Researcher: A tryptophan stands out among the residues of the binding site on our target, a toxin.

The target sequence is: MSSFYLTNAAKSDLKEIGNYTQREWGRAQRDQYLTMLDGYFHDLASNPLIGRDCSEVRAGYRKLSAGSHLIFYRPVKEGVIEIVRILHARMDTDRHL

The starting minibinder is: DEAVERAMEPYIKLFRKLVRDYKRFKESGFPEPAITLEDLEEQREEAGKNFEGAAREELKERLLEVMKEELSQ

Modeller: Every structure and outcome here is computed, and none is measured. I label the target's residues as such; all others are the binder's.

Researcher: Is complex formation favoured or disfavoured by Lys17 to Asp, Phe30 to Glu and Pro31 to Glu?

Modeller: Strongly disfavoured in the prediction, with no reliable pose. Lys17, in helix 1, forms a salt bridge with target Asp43, which aspartate probably repels. In the loop, charges replace rings that rest against target Tyr20, Thr21, Trp25 and Tyr33.

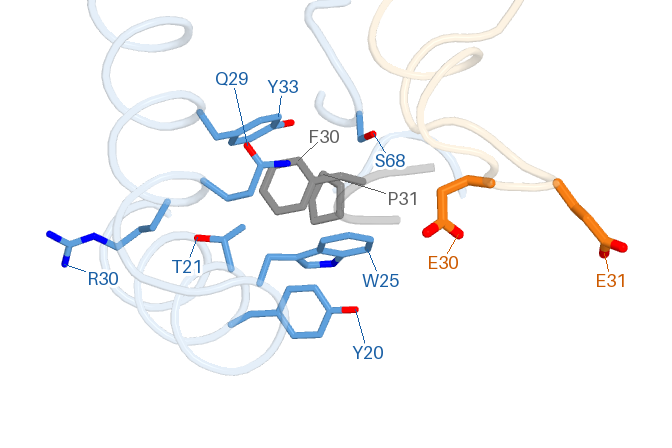
Phe30 to Glu and Pro31 to Glu, overlaid on the earlier pose near target Trp25 and Tyr33, with old side chains gray, new ones orange and target residues blue. Each close-up shows one of several predicted models, with close polar atoms joined by dashes; some don't hold up in repeat predictions, and the text doesn't count them.

Researcher: Does Gly29 to Val with Gln43 to Met bind more tightly or more loosely than the baseline?

Modeller: Much more loosely, as predicted, and without a settled pose. Methionine cannot replace Gln43's hydrogen bond from helix 2 to the backbone of target Ile50, and valine may strain the loop.

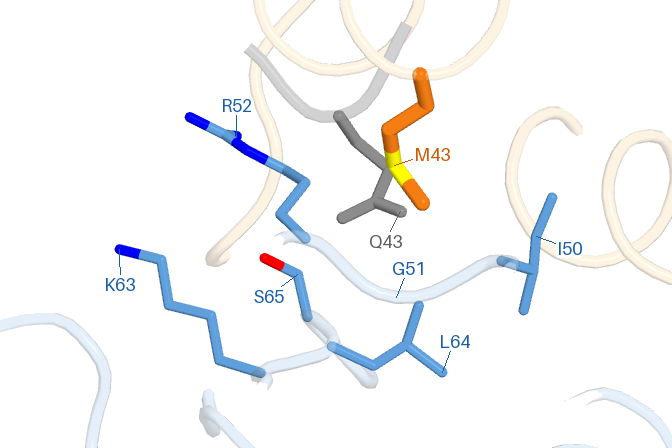
Gln43 to Met beside target Ile50 and Leu64.

Researcher: Would one anticipate weaker binding from Phe30 to Tyr, Ala34 to Leu and Gln43 to Phe?

Modeller: Yes, weaker binding is predicted. The pose shifts: Leu34 takes over Phe30's contacts with target Thr21 and Trp25, while Tyr30 lies against target Gln29. Position 43 loses its hydrogen bond.

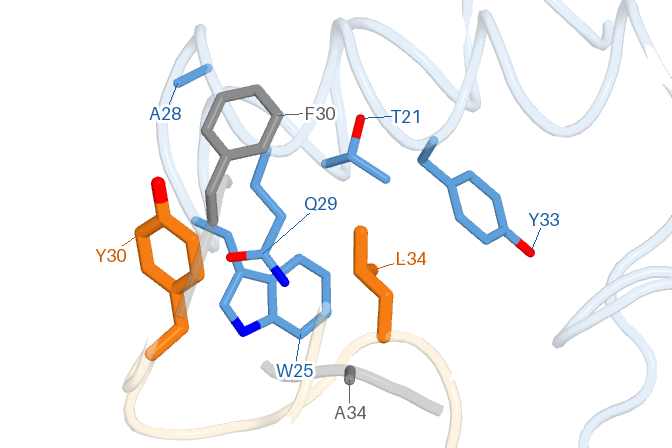
Phe30 to Tyr and Ala34 to Leu near target Trp25 and Gln29, with the old binder overlaid on the new pose.

Researcher: Would a candidate with Leu14 to Ile and Lys17 to Met be preferred over the baseline?

Modeller: No, the baseline is predicted to bind better. Ile14 keeps leucine's partners, but Met17 loses the salt bridge to target Asp43 and the backbone hydrogen bond to target Tyr40. Lys13 picks up the salt bridge, apparently without making up the loss.

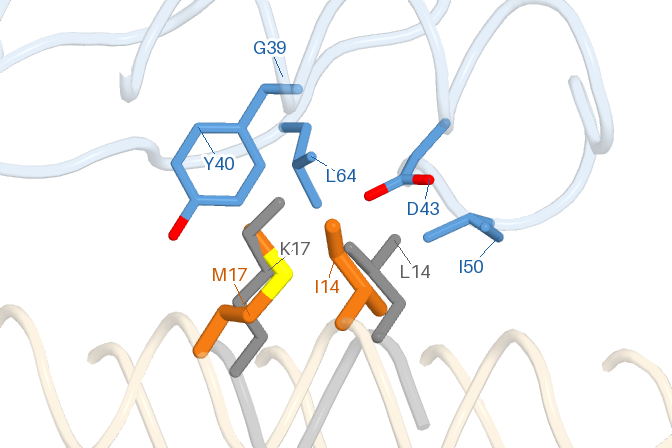
Leu14 to Ile and Lys17 to Met beside target Tyr40 and Asp43.

Researcher: What do Leu14 to His, Glu32 to Asp and Asn50 to Tyr do to affinity?

Modeller: They lower predicted affinity sharply, leaving the pose uncertain. Polar histidine may suit target Ile50 and Leu64 poorly. The other mutations endanger hydrogen bonds from Glu32 to target His88 and from Asn50 to the backbone of target Leu49.

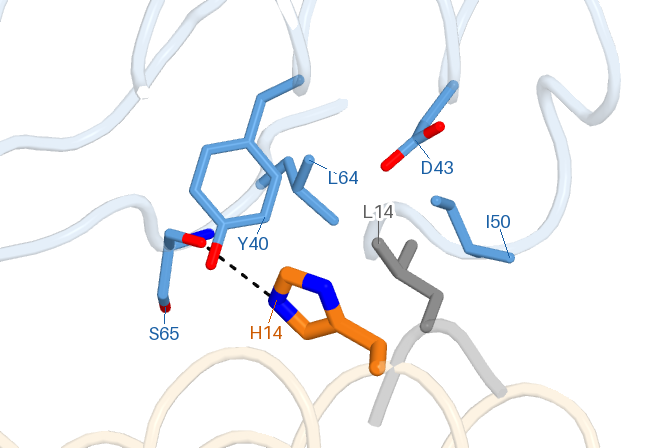
Leu14 to His among target Tyr40, Ile50 and Leu64.

Researcher: Do Phe25 to Arg, Phe30 to Glu and Gln43 to Asn favour or disfavour the complex?

Modeller: They heavily disfavour it in the prediction, and no dependable pose emerges. Phe25 covers target Tyr33 and Met36, and Phe30 covers target Trp25, so placing charges at both positions plausibly spoils hydrophobic packing.

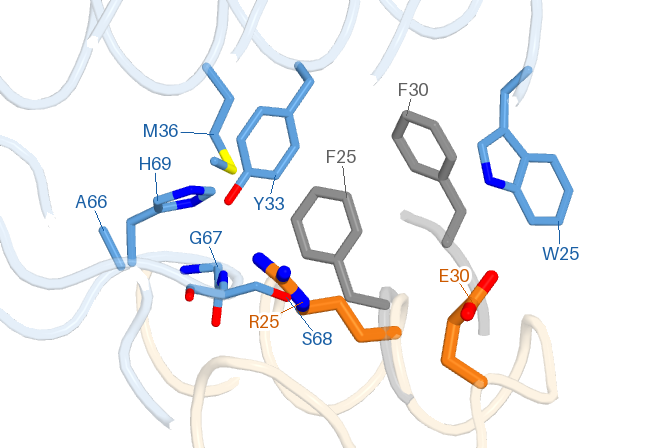
Phe25 to Arg and Phe30 to Glu, overlaid on the earlier pose near target Trp25, Tyr33 and Met36.

Researcher: Is binding tighter or looser with Phe25 to Met, Ala34 to Gly and Gln43 to His?

Modeller: Tighter, as modelled, and this candidate becomes the baseline. Met25 still meets target Tyr33 and Gly67, while His43 gives up glutamine's hydrogen bond. The contacts don't explain the gain, though glycine may let the loop settle more easily.

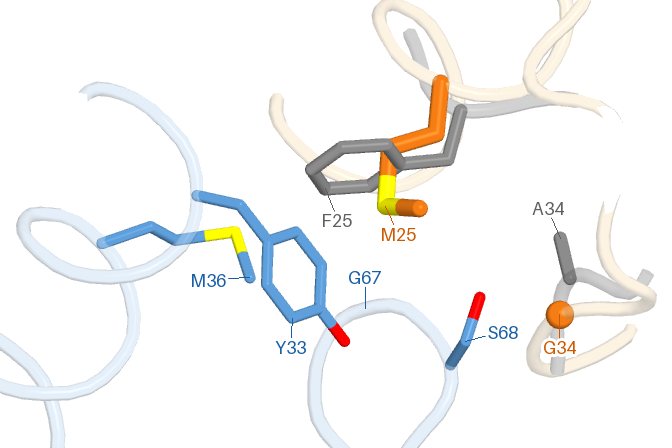
Phe25 to Met and Ala34 to Gly near target Tyr33 and Gly67.

Researcher: Should we expect Lys17 to His with Arg24 to Asn to bind less well?

Modeller: Yes, far weaker binding is expected. His17 still touches target Tyr40 but loses the hydrogen bond and the salt bridge, probably because it is shorter and mostly uncharged. Asn24 drops a glancing contact with target Gln32.

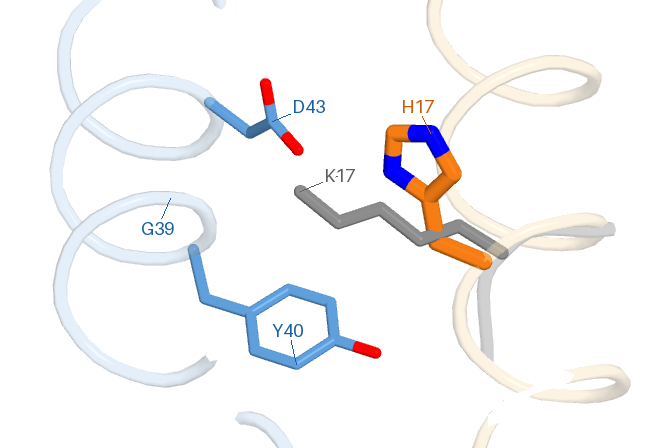
Lys17 to His beside target Tyr40 and Asp43.

Researcher: Would Asp21 to Glu, Phe30 to Glu and Pro33 to Phe be preferred for engaging the target?

Modeller: No, the baseline's predicted binding is far better, and this candidate cannot be placed reliably. Lengthening Asp21 may upset its hydrogen bond to target Tyr40. Replacing Pro33 may disturb backbone bonds to target Ser68 and His88, and position 30 again gains a charge.

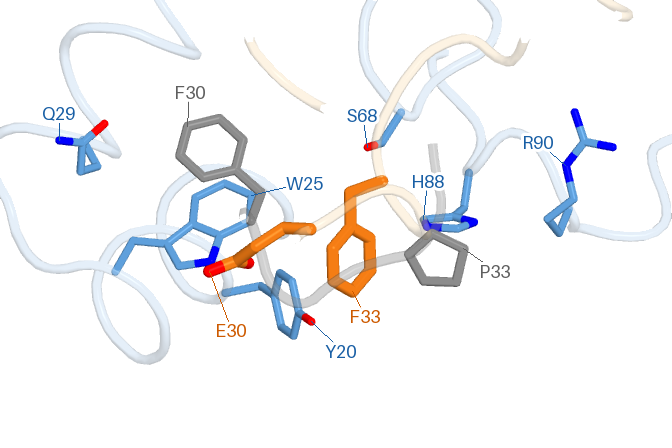
Pro33 to Phe and Phe30 to Glu, overlaid on the earlier pose near target Trp25, Ser68 and His88.

Researcher: How do Asp39 to Ser and Glu46 to Ile affect affinity?

Modeller: Computed affinity falls steeply. Ile46 still leans on target Arg52, while Ser39 loses a faint contact with target Arg90. Removing two helix 2 acids near arginines may weaken electrostatic attraction.

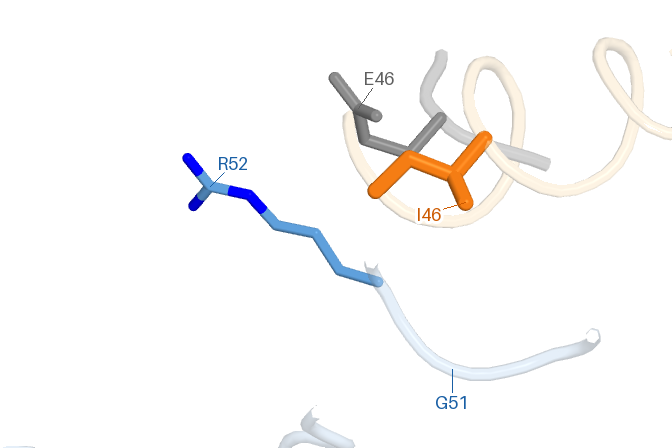
Glu46 to Ile beside target Gly51 and Arg52.

Researcher: Is complex formation favoured by Met25 to Gln with Phe30 to Met?

Modeller: It is predicted to be strongly disfavoured. Gln25 only grazes target Tyr33, and Met30 keeps target Trp25 but loses target Gln29. Thinner packing around these aromatic rings is a likely cause.

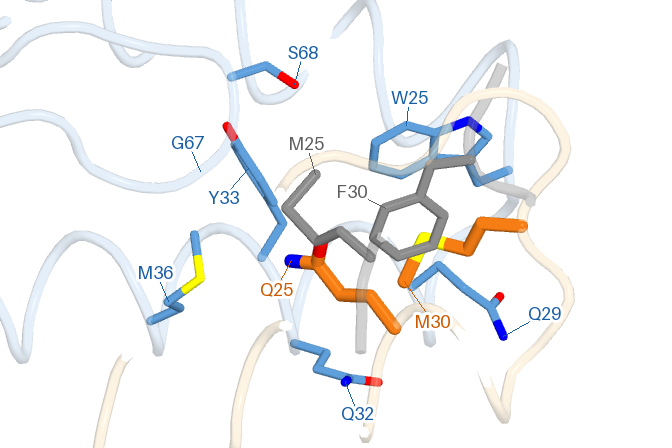
Phe30 to Met and Met25 to Gln near target Trp25, Gln29 and Tyr33.

Researcher: Do Lys17 to Ser, Met25 to Phe and Glu46 to Ile tighten or loosen binding?

Modeller: They loosen modelled binding greatly. Little Ser17 hardly reaches target Tyr40 and has no salt bridge. Phe25 and Ile46 retain target Tyr33 and Arg52 respectively, so the lost charges are plausible culprits.

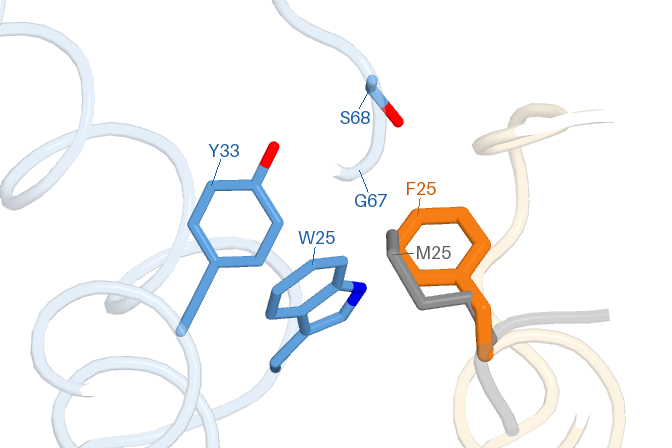
Met25 to Phe beside target Tyr33 and Gly67.

Researcher: Would one anticipate weaker binding from Glu46 to Trp, Ala54 to Pro and Val66 to Ala?

Modeller: No, better binding is predicted, and all three mutations enter the baseline. Trp46 keeps target Arg52 and also reaches target Asp53; a broad indole ring can pack well against arginine. Positions 54 and 66, in helix 3, make no lasting target contact, though indirect effects are possible.

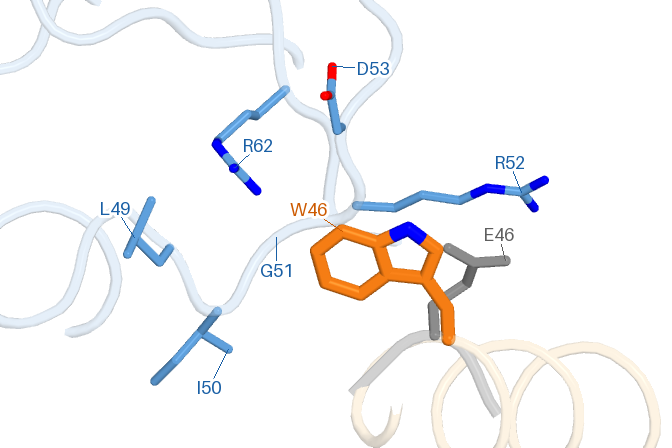
Glu46 to Trp beside target Arg52 and Asp53.

Researcher: Would a candidate with Glu32 to Pro, Trp46 to Glu and Leu63 to Met be preferred?

Modeller: No, neither it nor the baseline is predicted to bind better, so the baseline stays. Pro32 gains packing against target Trp25 and a backbone hydrogen bond to target Ser68, while Glu46 loses target Asp53. These effects may cancel.

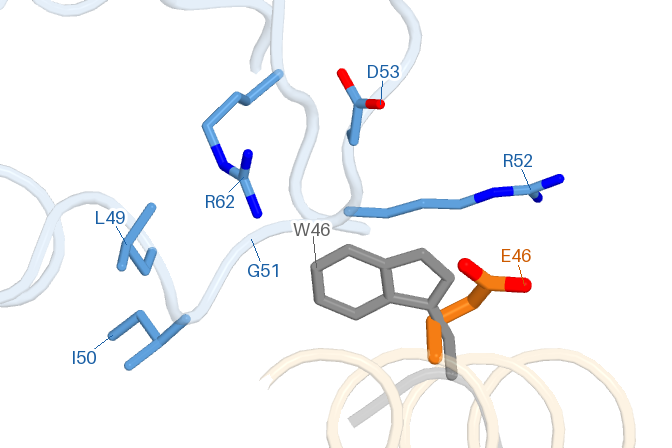
Trp46 to Glu beside target Arg52 and Asp53.

Researcher: What do Glu32 to Pro and Leu63 to Met alone do to affinity?

Modeller: They raise predicted affinity, and both are kept. Where Glu32 only brushes target Trp25 and Ser68, Pro32 engages both, perhaps also stiffening the loop. Met63 has no stable target contact. This candidate differs from the previous one only at position 46, which supports tryptophan over glutamate there.

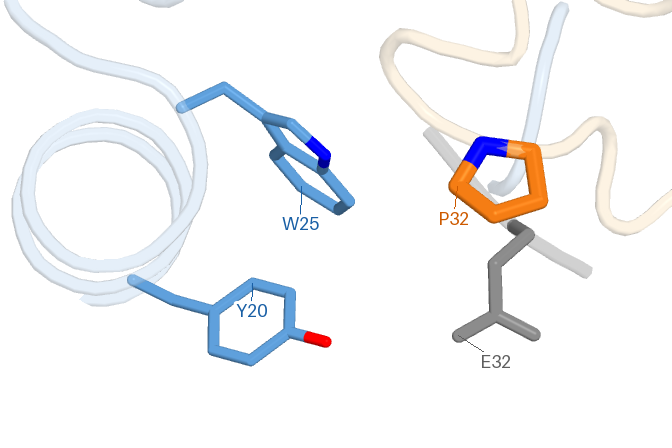
Glu32 to Pro near target Tyr20 and Trp25.

Researcher: Is the complex favoured or disfavoured by Val19 to Ala with Phe30 to Asn?

Modeller: Favoured in the prediction, giving a new baseline. Asn30 keeps phenylalanine's contacts with target Trp25 and Gln29 and adds a hydrogen bond to that tryptophan. This may explain the gain, although Ala19, off the interface, could contribute.

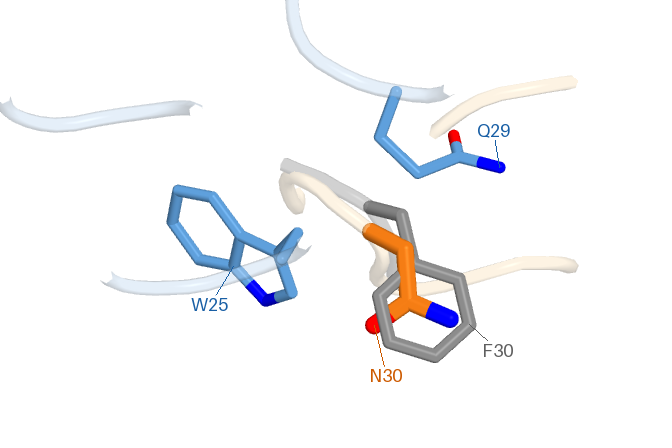
Phe30 to Asn beside target Trp25 and Gln29.

Researcher: Is binding tighter or looser with Pro10 to His, Gly34 to Lys and Ile35 to Thr?

Modeller: Far looser, as computed. Yet His10 adds a hydrogen bond to target Asn47, Thr35 adds one to target Ser65, and Lys34 reaches target His88, so the contacts offer little explanation. Losing glycine's flexibility or isoleucine's hydrophobic packing may outweigh these additions.

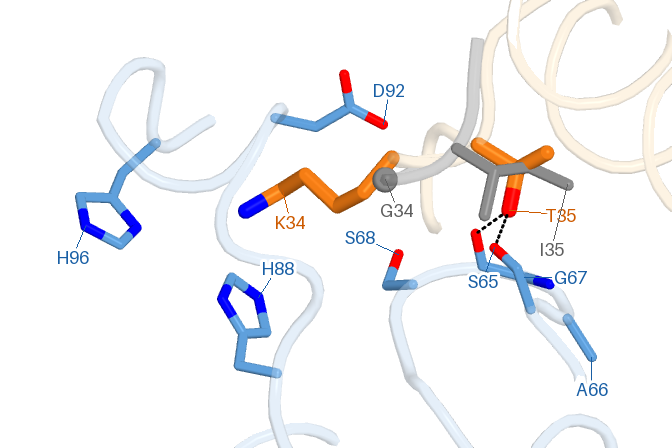
Gly34 to Lys and Ile35 to Thr near target Ser65, Gly67 and His88.

Researcher: Which design is best overall?

Modeller: The one carrying Ala19, Met25, Asn30, Pro32, Gly34, His43, Trp46, Pro54, Met63 and Ala66. It is predicted to bind far better than the start, with a confidently modelled interface.

Its sequence is: DEAVERAMEPYIKLFRKLARDYKRMKESGNPPPGITLEDLEEHREWAGKNFEGPAREELKERMLEAMKEELSQ

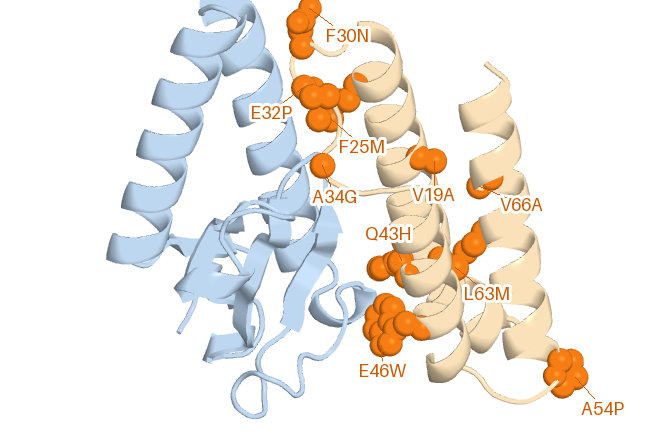
The final complex, with the target pale blue, the binder pale orange and side chains that differ from the start as orange spheres.

Researcher: What does this target want from a binder?

Modeller: In helix 1, the predictions favour hydrophobic Leu14 and Leu18 around target Tyr40, Asp21 hydrogen bonding to that tyrosine, and Lys17 pairing with target Asp43. Nonpolar Met25 suits target Tyr33 and Met36.

In the loop, they favour Asn30, Pro31 and Pro32 around target Trp25, followed by Gly34 and Ile35 bonding backbone to backbone with target Gly67. In helix 2, they favour a large aromatic side chain, Trp46, against target Arg52.

They disfavour candidates that replace Lys17, put glutamate at 30 or isoleucine at 46, or bring polar side chains to 14, 25 or 35. Those mutations all come alongside others, so each warning is an inference.